Biochemist: The target is an amino acid racemase from Pyramidobacter, with this sequence: MIPRKILGVYGGMGPAASAEFMRLLAAMAPAKRDQEHPVVYVYSNAQTPDRTAAFFGRGESPAAALRQGLDTLCDWGADLLAVPCNTAHIFIDPFRAQLRAPLIHIVEATVADAVKAAPDGCWIIATGATLASGIYEKEAARRGYRFFDASEEVRELATQAIVHVKAGELKAGGAVMDEIAARLWAVRRAPIVTACTELPLAYDASSLPPEMGISSLRSLARACLEALYAEE

The starting minibinder is: MSKEEKRLERIFELKGIIRYIKGQIAQAQAELAAAQNSPMRGSPEVKQEIIFLQTWLAGLFRQLKAYQKELKELEQ

Here is the predicted structure of the unmutated complex.
């Protein structure tokens, strides 16, 4: 099947995570030839103001840049929009209904996968901004789902893993992820949602079983491909 | 970071979180009022939305109180 809809991607947050998202789209597509892959427009703006800093009131809001880039993708002719960054959705949600194409939402996609993979609940690790915003908790609650509460120590370790990945220190990030899982699974063995786009990279660098990680990047790619390859 | 720098950092973060949660409460209150005044308020879908928003609001108020308590303790 040749998908007729065009996907617009606002990337750059971070650039490595956005590149991984593009790799996942290619790897996961049900395409046997290049021509069966979707047309993808990519607006990569690594200069988008820092999302976590803005959430805490330290610097320029990314909202204007996000809106302008998503509008640009629509002007180019994108039929669907995606933003491979969890924290960015805090700033997108207020204007989502005004967008001229549907947004495939990373939180909605990830929670849908979590419910399916672990209907009795699972763990979530993310940036402090993402957790404090409640965007994951609200979506889970609408589905009658709850994430297990991680300790403050685990939340600090999640921040350390993110810092390692952003600094290009994947092995160190993987080792921190091993420690996170050891602490979480001592309480309850369940999958771990990596709800920051750097955390899937740390998870992949860890010794942990792949099936016990629920990647927000992979969930976004799945949801995008489902929409792109849906029969008209 | 020194102990005092960590304290000041957390105070700044808490003020941002509290500001955000207050905005979420205002949004949810507006959504709840709209649902309660809807011509479709008797439908199962709108009734379920009202229950969700009431439950969600209760959670937001608990979170706000907890963060405000933490902020007060750090500013002492």

Structural biologist: All structures and effects on binding here are computed, so they are plausible guesses rather than measurements.

Biochemist: Does the binder variant with Glu9Phe, Glu13Arg, Arg19Lys and Tyr20Phe outperform the starting design?

Structural biologist: No, it is predicted to underperform badly, so the starting design stays. Originally, the binder's Glu9 forms a salt bridge with target Arg58, Glu13 rests against target Phe56, Arg19 grazes target Gly57, and Tyr20 lies against target Phe55, Ile90 and Ser133. With these first-helix residues changed together, the binder cannot be placed reliably, and no single change can be blamed.

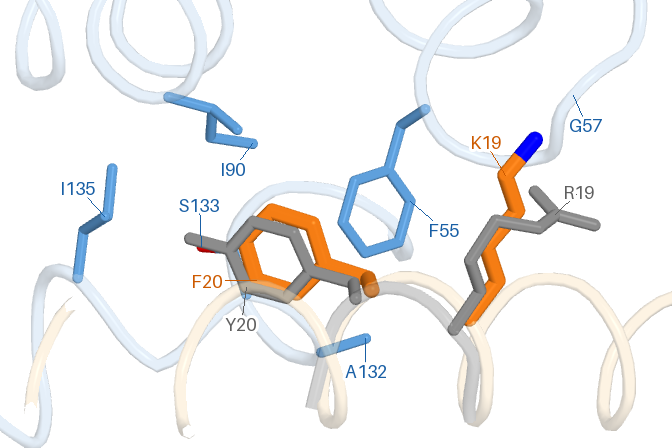
Binder changes Tyr20Phe and Arg19Lys, with old side chains in gray, new ones in orange, and target residues including Phe55, Gly57, Ile90 and Ser133 in blue. Each close-up shows one of several predicted models, with close polar atoms joined by dashes; the text goes by what most predictions agree on, which may be fewer bonds.

Biochemist: What happens to binding if we go with Phe12His and Gln63Asn?

Structural biologist: Predicted binding improves, and both changes carry forward. In the binder's first helix, Phe12 leans on target Gly57 and Arg58. Histidine still lies against Arg58, but also hydrogen bonds to it and to the backbone of target Phe56. In the second helix, the shorter Asn63 keeps the hydrogen bond to target Glu137. A polar ring may suit that target loop better, though neither change is tested alone.

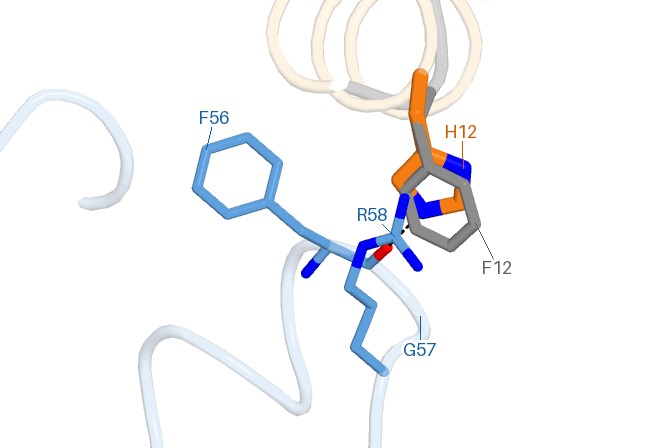
Binder change Phe12His beside target Phe56, Gly57 and Arg58.

Biochemist: What do Glu9Asn and Tyr20Lys do to the strength of the complex?

Structural biologist: They greatly weaken it in the prediction, compared with the best design so far, and are dropped. The binder gives up the charge that pairs with target Arg58 and the ring that covers target Phe55 and Ser133. Either loss could matter, but the new arrangement is too uncertain to interpret.

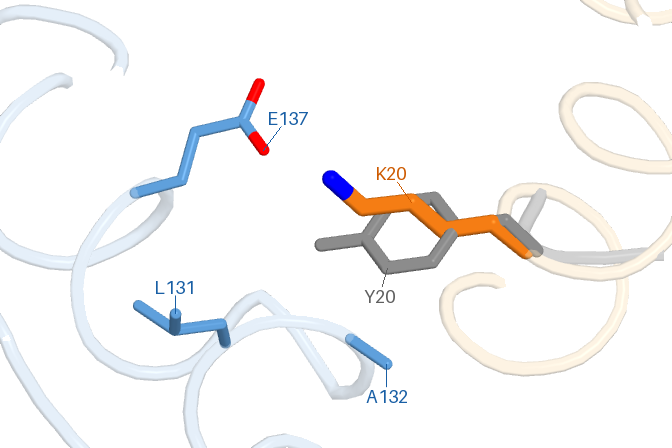
Binder change Tyr20Lys with target Leu131, Ala132 and Glu137, the earlier binder overlaid on the new pose.

Biochemist: What is the expected affinity change for the variant with His12Leu, Ala33Glu, Gly42Asp and Arg62Ser?

Structural biologist: A large decrease, so none is kept. Leucine's side chain cannot make the hydrogen bonds of His12 and only brushes target Phe56 and Arg58, which is the likeliest cause. Binder positions 33, in the first helix, and 42, in the loop, have no lasting target contact before or after. Ser62, in the second helix, has none either, though it removes a positive charge near target Arg146.

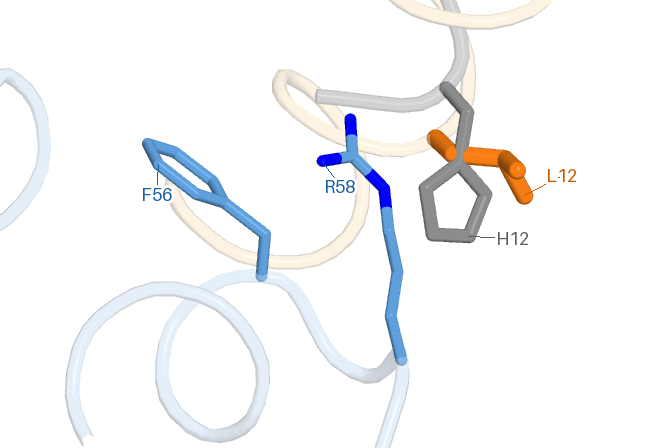
Binder change His12Leu beside target Phe56 and Arg58.

Biochemist: In terms of binding, is Phe52Trp an improvement or a regression over the best design so far?

Structural biologist: A predicted regression, so Phe52 stays. From the binder's second helix, it sits against target Lys138, Ala141 and Arg142. Tryptophan keeps those contacts and adds a hydrogen bond to the Lys138 backbone, so the contacts don't explain the decline. Perhaps the larger ring fits less comfortably.

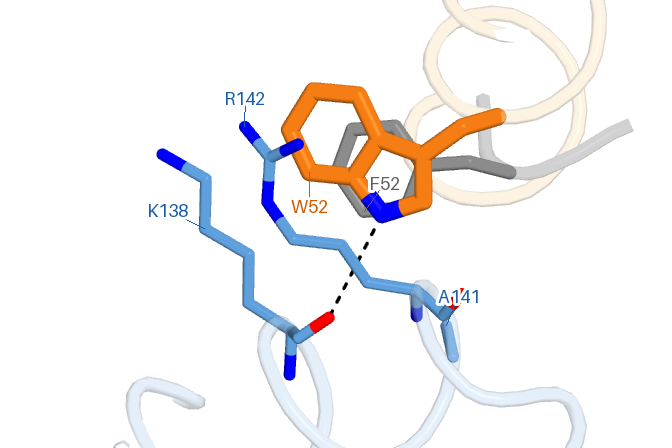
Binder change Phe52Trp with target Lys138, Ala141 and Arg142.

Biochemist: Does combining Ile17Phe, Tyr20Trp, Phe52Asp and Tyr67Ile leave binding unchanged?

Structural biologist: No, modelled binding falls sharply, and the variant is set aside. Bulkier rings replace the binder's Ile17, which meets target Phe56 and Ala132, and its Tyr20, at target Phe55 and Ser133. The second helix loses the rings of Phe52 and of Tyr67, which skims target Ala132. Crowding and lost packing are both plausible, but no dependable pose emerges.

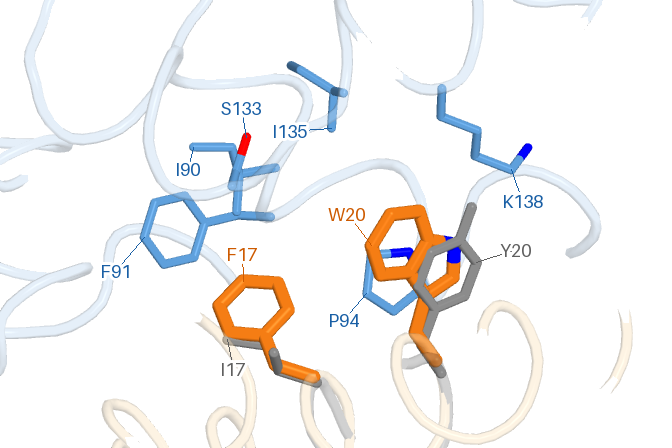
Binder changes Tyr20Trp and Ile17Phe with target residues including Ile90, Phe91 and Ser133, the earlier binder overlaid on the new pose.

Biochemist: Does the Gly16Asn variant outperform the best design so far at binding?

Structural biologist: Yes, it is predicted to outperform it, and Asn16 is adopted. Gly16, in the binder's first helix, has no side chain and no stable hold on the target. Asparagine reaches target Phe56, resting against it and hydrogen bonding to its backbone. The gain probably comes from filling an unused spot beside that residue.

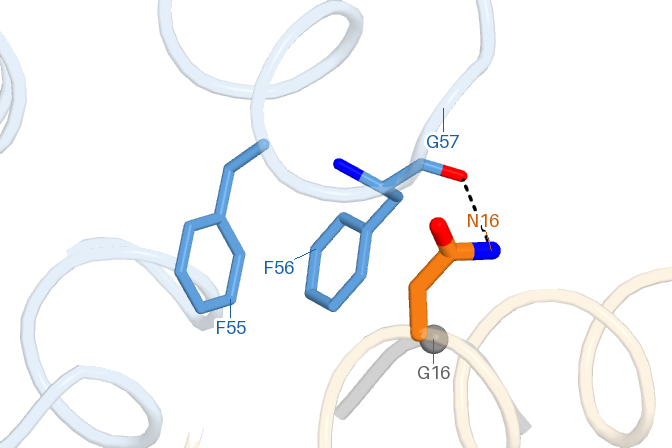
Binder change Gly16Asn beside target Phe55, Phe56 and Gly57.

Biochemist: What happens to binding with Ile17Ser, Glu49Arg, Phe52Leu and Tyr67Glu?

Structural biologist: It is predicted to get much weaker, so these are discarded. Polar side chains replace the binder's Ile17, at target Phe56 and Ala132, and Tyr67, which now rests on that same alanine. Leu52 offers the target helix less surface, and Arg49 puts a positive charge where the second helix had a salt bridge to target Arg142. Any of these might hurt, and the binder's placement becomes uncertain.

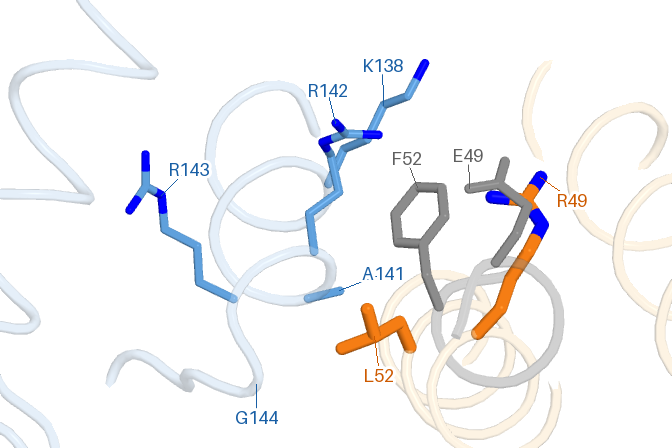
Binder changes Phe52Leu and Glu49Arg with target residues including Lys138, Ala141 and Arg142.

Biochemist: What do Glu9Arg and Glu13Ile do to the strength of the complex?

Structural biologist: They are expected to weaken it severely, so both glutamates stay. The binder's Glu9 pairs with target Arg58, and its Glu13 lies against target Phe56. An arginine facing Arg58 could be repelled, but there is no trustworthy pose to confirm that, and the isoleucine may contribute too.

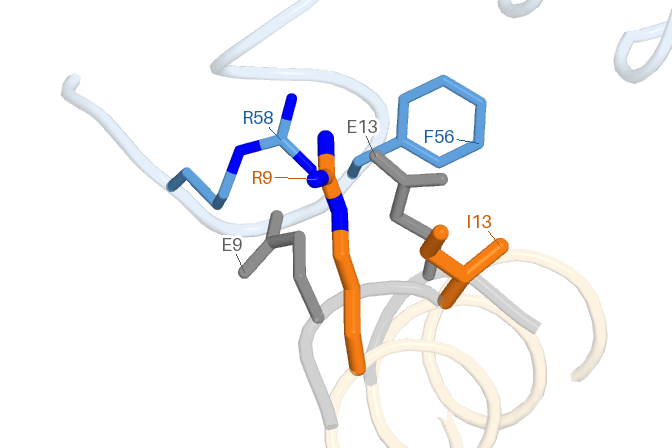
Binder changes Glu13Ile and Glu9Arg beside target Phe56 and Arg58.

Biochemist: What is the expected affinity change for Glu49Ser with Phe52Asp?

Structural biologist: A decrease, and the pair is not kept. The binder's Ser49 loses the salt bridge to target Arg142. Its Asp52 still touches that arginine but no longer reaches target Lys138 or Ala141. A small charged group is probably a poor substitute for a ring lying across an alanine and the nonpolar stems of lysine and arginine.

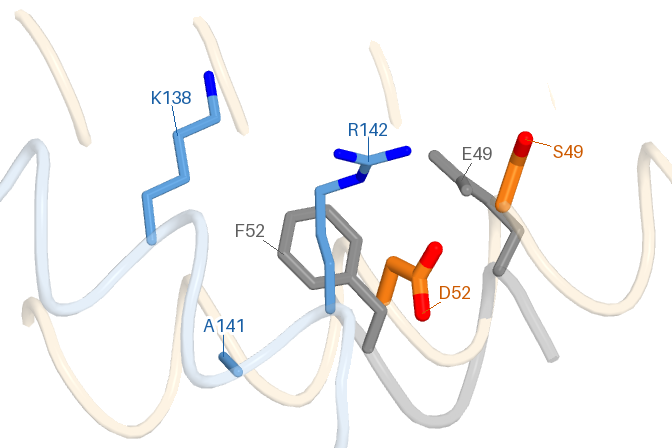
Binder changes Phe52Asp and Glu49Ser with target Lys138, Ala141 and Arg142.

Biochemist: Is the variant with Glu13Asn, Gln48Lys, Arg62Lys and Asn63Glu an improvement or a regression in binding?

Structural biologist: A large predicted regression, so the best design so far stands. The binder's Asn63 hydrogen bonds to target Glu137, whereas Glu63 sets a negative charge beside it, a likely source of repulsion. Binder position 13 still meets target Phe56, while 48 and 62 have no persistent contact in either design. Elsewhere, the binder's Glu9 loses its salt bridge to target Arg58, and its Trp56 loses contact with target Gly134.

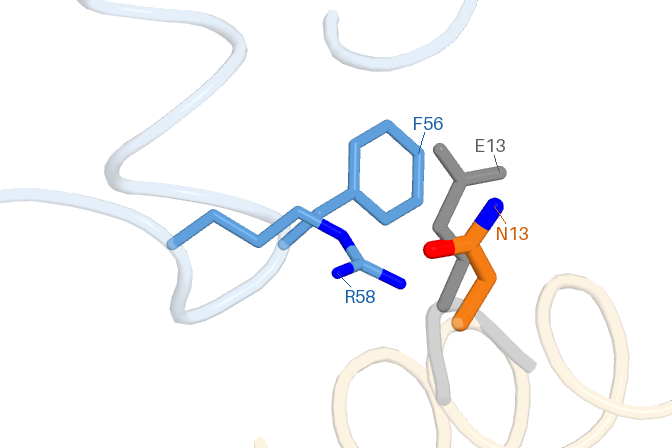
Binder change Glu13Asn beside target Phe56 and Arg58.

Biochemist: Do Glu13Ile, Tyr20Val, Phe52Asp and Gly59His leave binding unchanged?

Structural biologist: No, computed binding drops steeply, and none carries forward. The changes alter the binder's contact with target Phe56, remove its rings at target Phe55 and Ala141, and add bulk where Gly59, in the second helix, only just reaches target Glu137. Losing the rings may be costly, but the complex is too poorly defined to say.

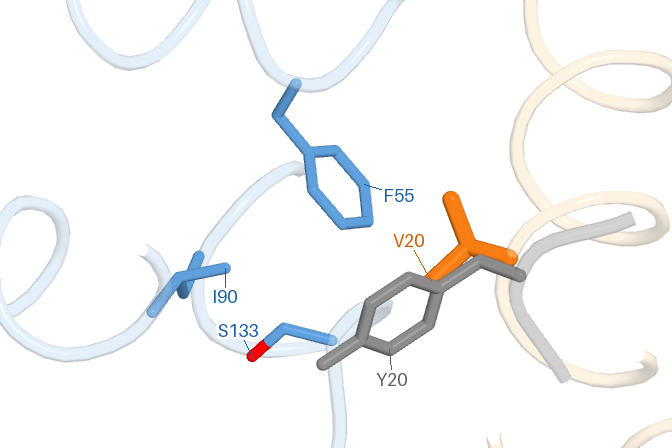
Binder change Tyr20Val with target Phe55, Ile90 and Ser133.

Biochemist: Does Tyr67Ile alone outperform the best design so far?

Structural biologist: No, it is predicted to underperform by a wide margin, so Tyr67 remains. This binder tyrosine rests on target Ala132, and the shorter isoleucine makes no lasting contact. Reach seems important here, although such a small contact may not explain the whole loss.

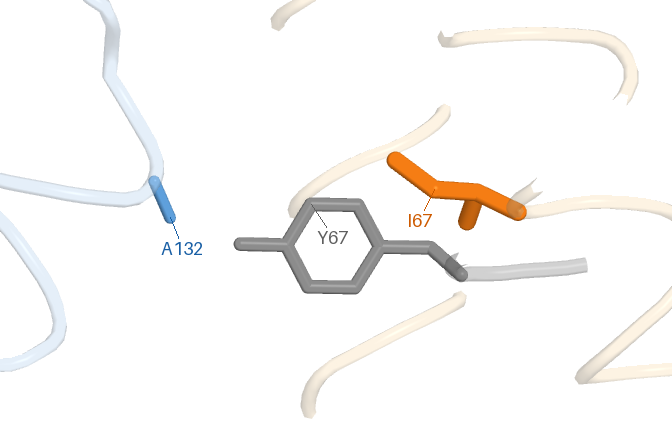
Binder change Tyr67Ile beside target Ala132.

Biochemist: What happens to binding if we go with just Glu49Ser?

Structural biologist: Nothing really; predicted binding is roughly unchanged, and Glu49 stays. The salt bridge to target Arg142 disappears at little apparent cost, perhaps because water competes for those charges. This suggests that Phe52Asp drives the decline when the two changes are paired.

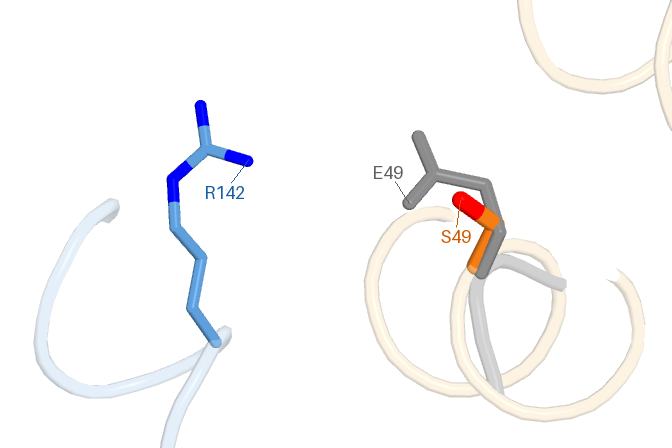
Binder change Glu49Ser beside target Arg142.

Biochemist: What do Asn16Met, Ile17Val, Gln24Lys and Gly59Val do to the strength of the complex?

Structural biologist: They strengthen it in the prediction, and all are kept. The binder's Met16 gives up the backbone hydrogen bond but still lies against target Phe56, so that bond appears dispensable. Val17 preserves the contacts with target Phe56 and Ala132, and position 24, in the first helix, still has no stable partner. Val59 settles against target Glu137, which glycine hardly reaches. Better nonpolar packing at 16 and 59 is a reasonable explanation, but no change is isolated.

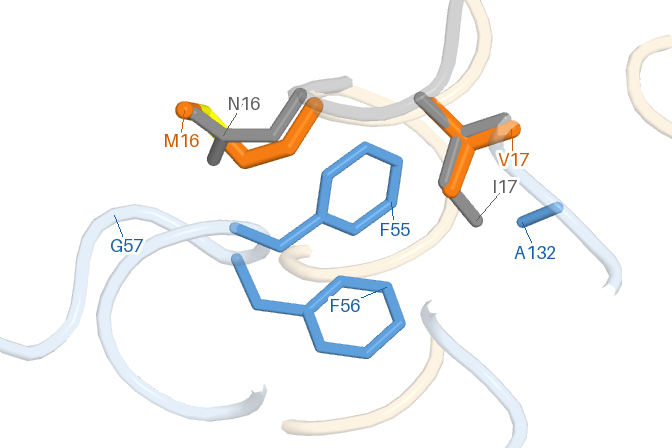
Binder changes Ile17Val and Asn16Met with target Phe55, Phe56, Gly57 and Ala132.

Biochemist: Which design is best overall?

Structural biologist: That last variant, which is predicted to bind far better than the start and has a confidently modelled interface. It carries Phe12His, Gly16Met, Ile17Val, Gln24Lys, Gly59Val and Gln63Asn. Its sequence is: MSKEEKRLERIHELKMVIRYIKGKIAQAQAELAAAQNSPMRGSPEVKQEIIFLQTWLAVLFRNLKAYQKELKELEQ

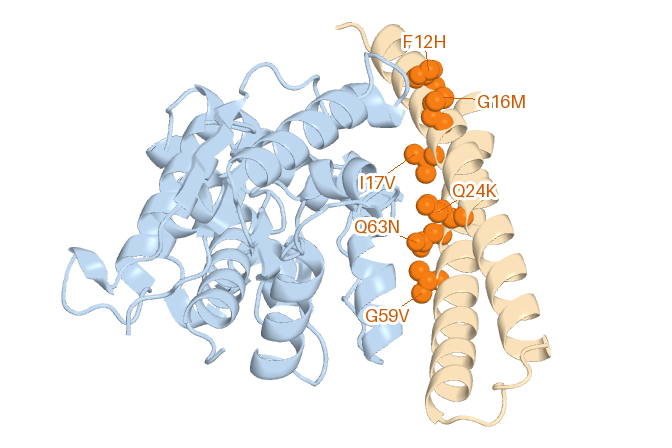
The whole final complex, with the target in pale blue, the binder in pale orange and side chains that differ from the start as orange spheres.

Biochemist: So what does this target want from a binder?

Structural biologist: The predictions favor covering two patches. Along the target's Phe55 to Arg58 stretch, the binder's first helix offers an acid at 9 and a hydrogen-bonding histidine at 12 for Arg58. It surrounds target Phe56 with Glu13, asparagine or methionine rather than glycine at 16, and a branched nonpolar residue at 17, while its Tyr20 covers target Phe55 and Ser133.

Along the target's Ala132 to Arg142 stretch, they favor the binder's aromatic Phe52, Trp56 and Tyr67. Target Glu137 is met by the binder's Val59, a neutral hydrogen-bonding amide at 63 and, in the final design, a salt bridge from Arg62, although that arginine also lies near target Arg146. The salt bridge from binder position 49 looks optional.

The predictions argue against tryptophan or aspartate at binder position 52 and isoleucine at 67. More tentatively, because those changes come in groups, they also disfavor leucine at 12, replacing Tyr20, and putting like charges opposite target Arg58 or Glu137.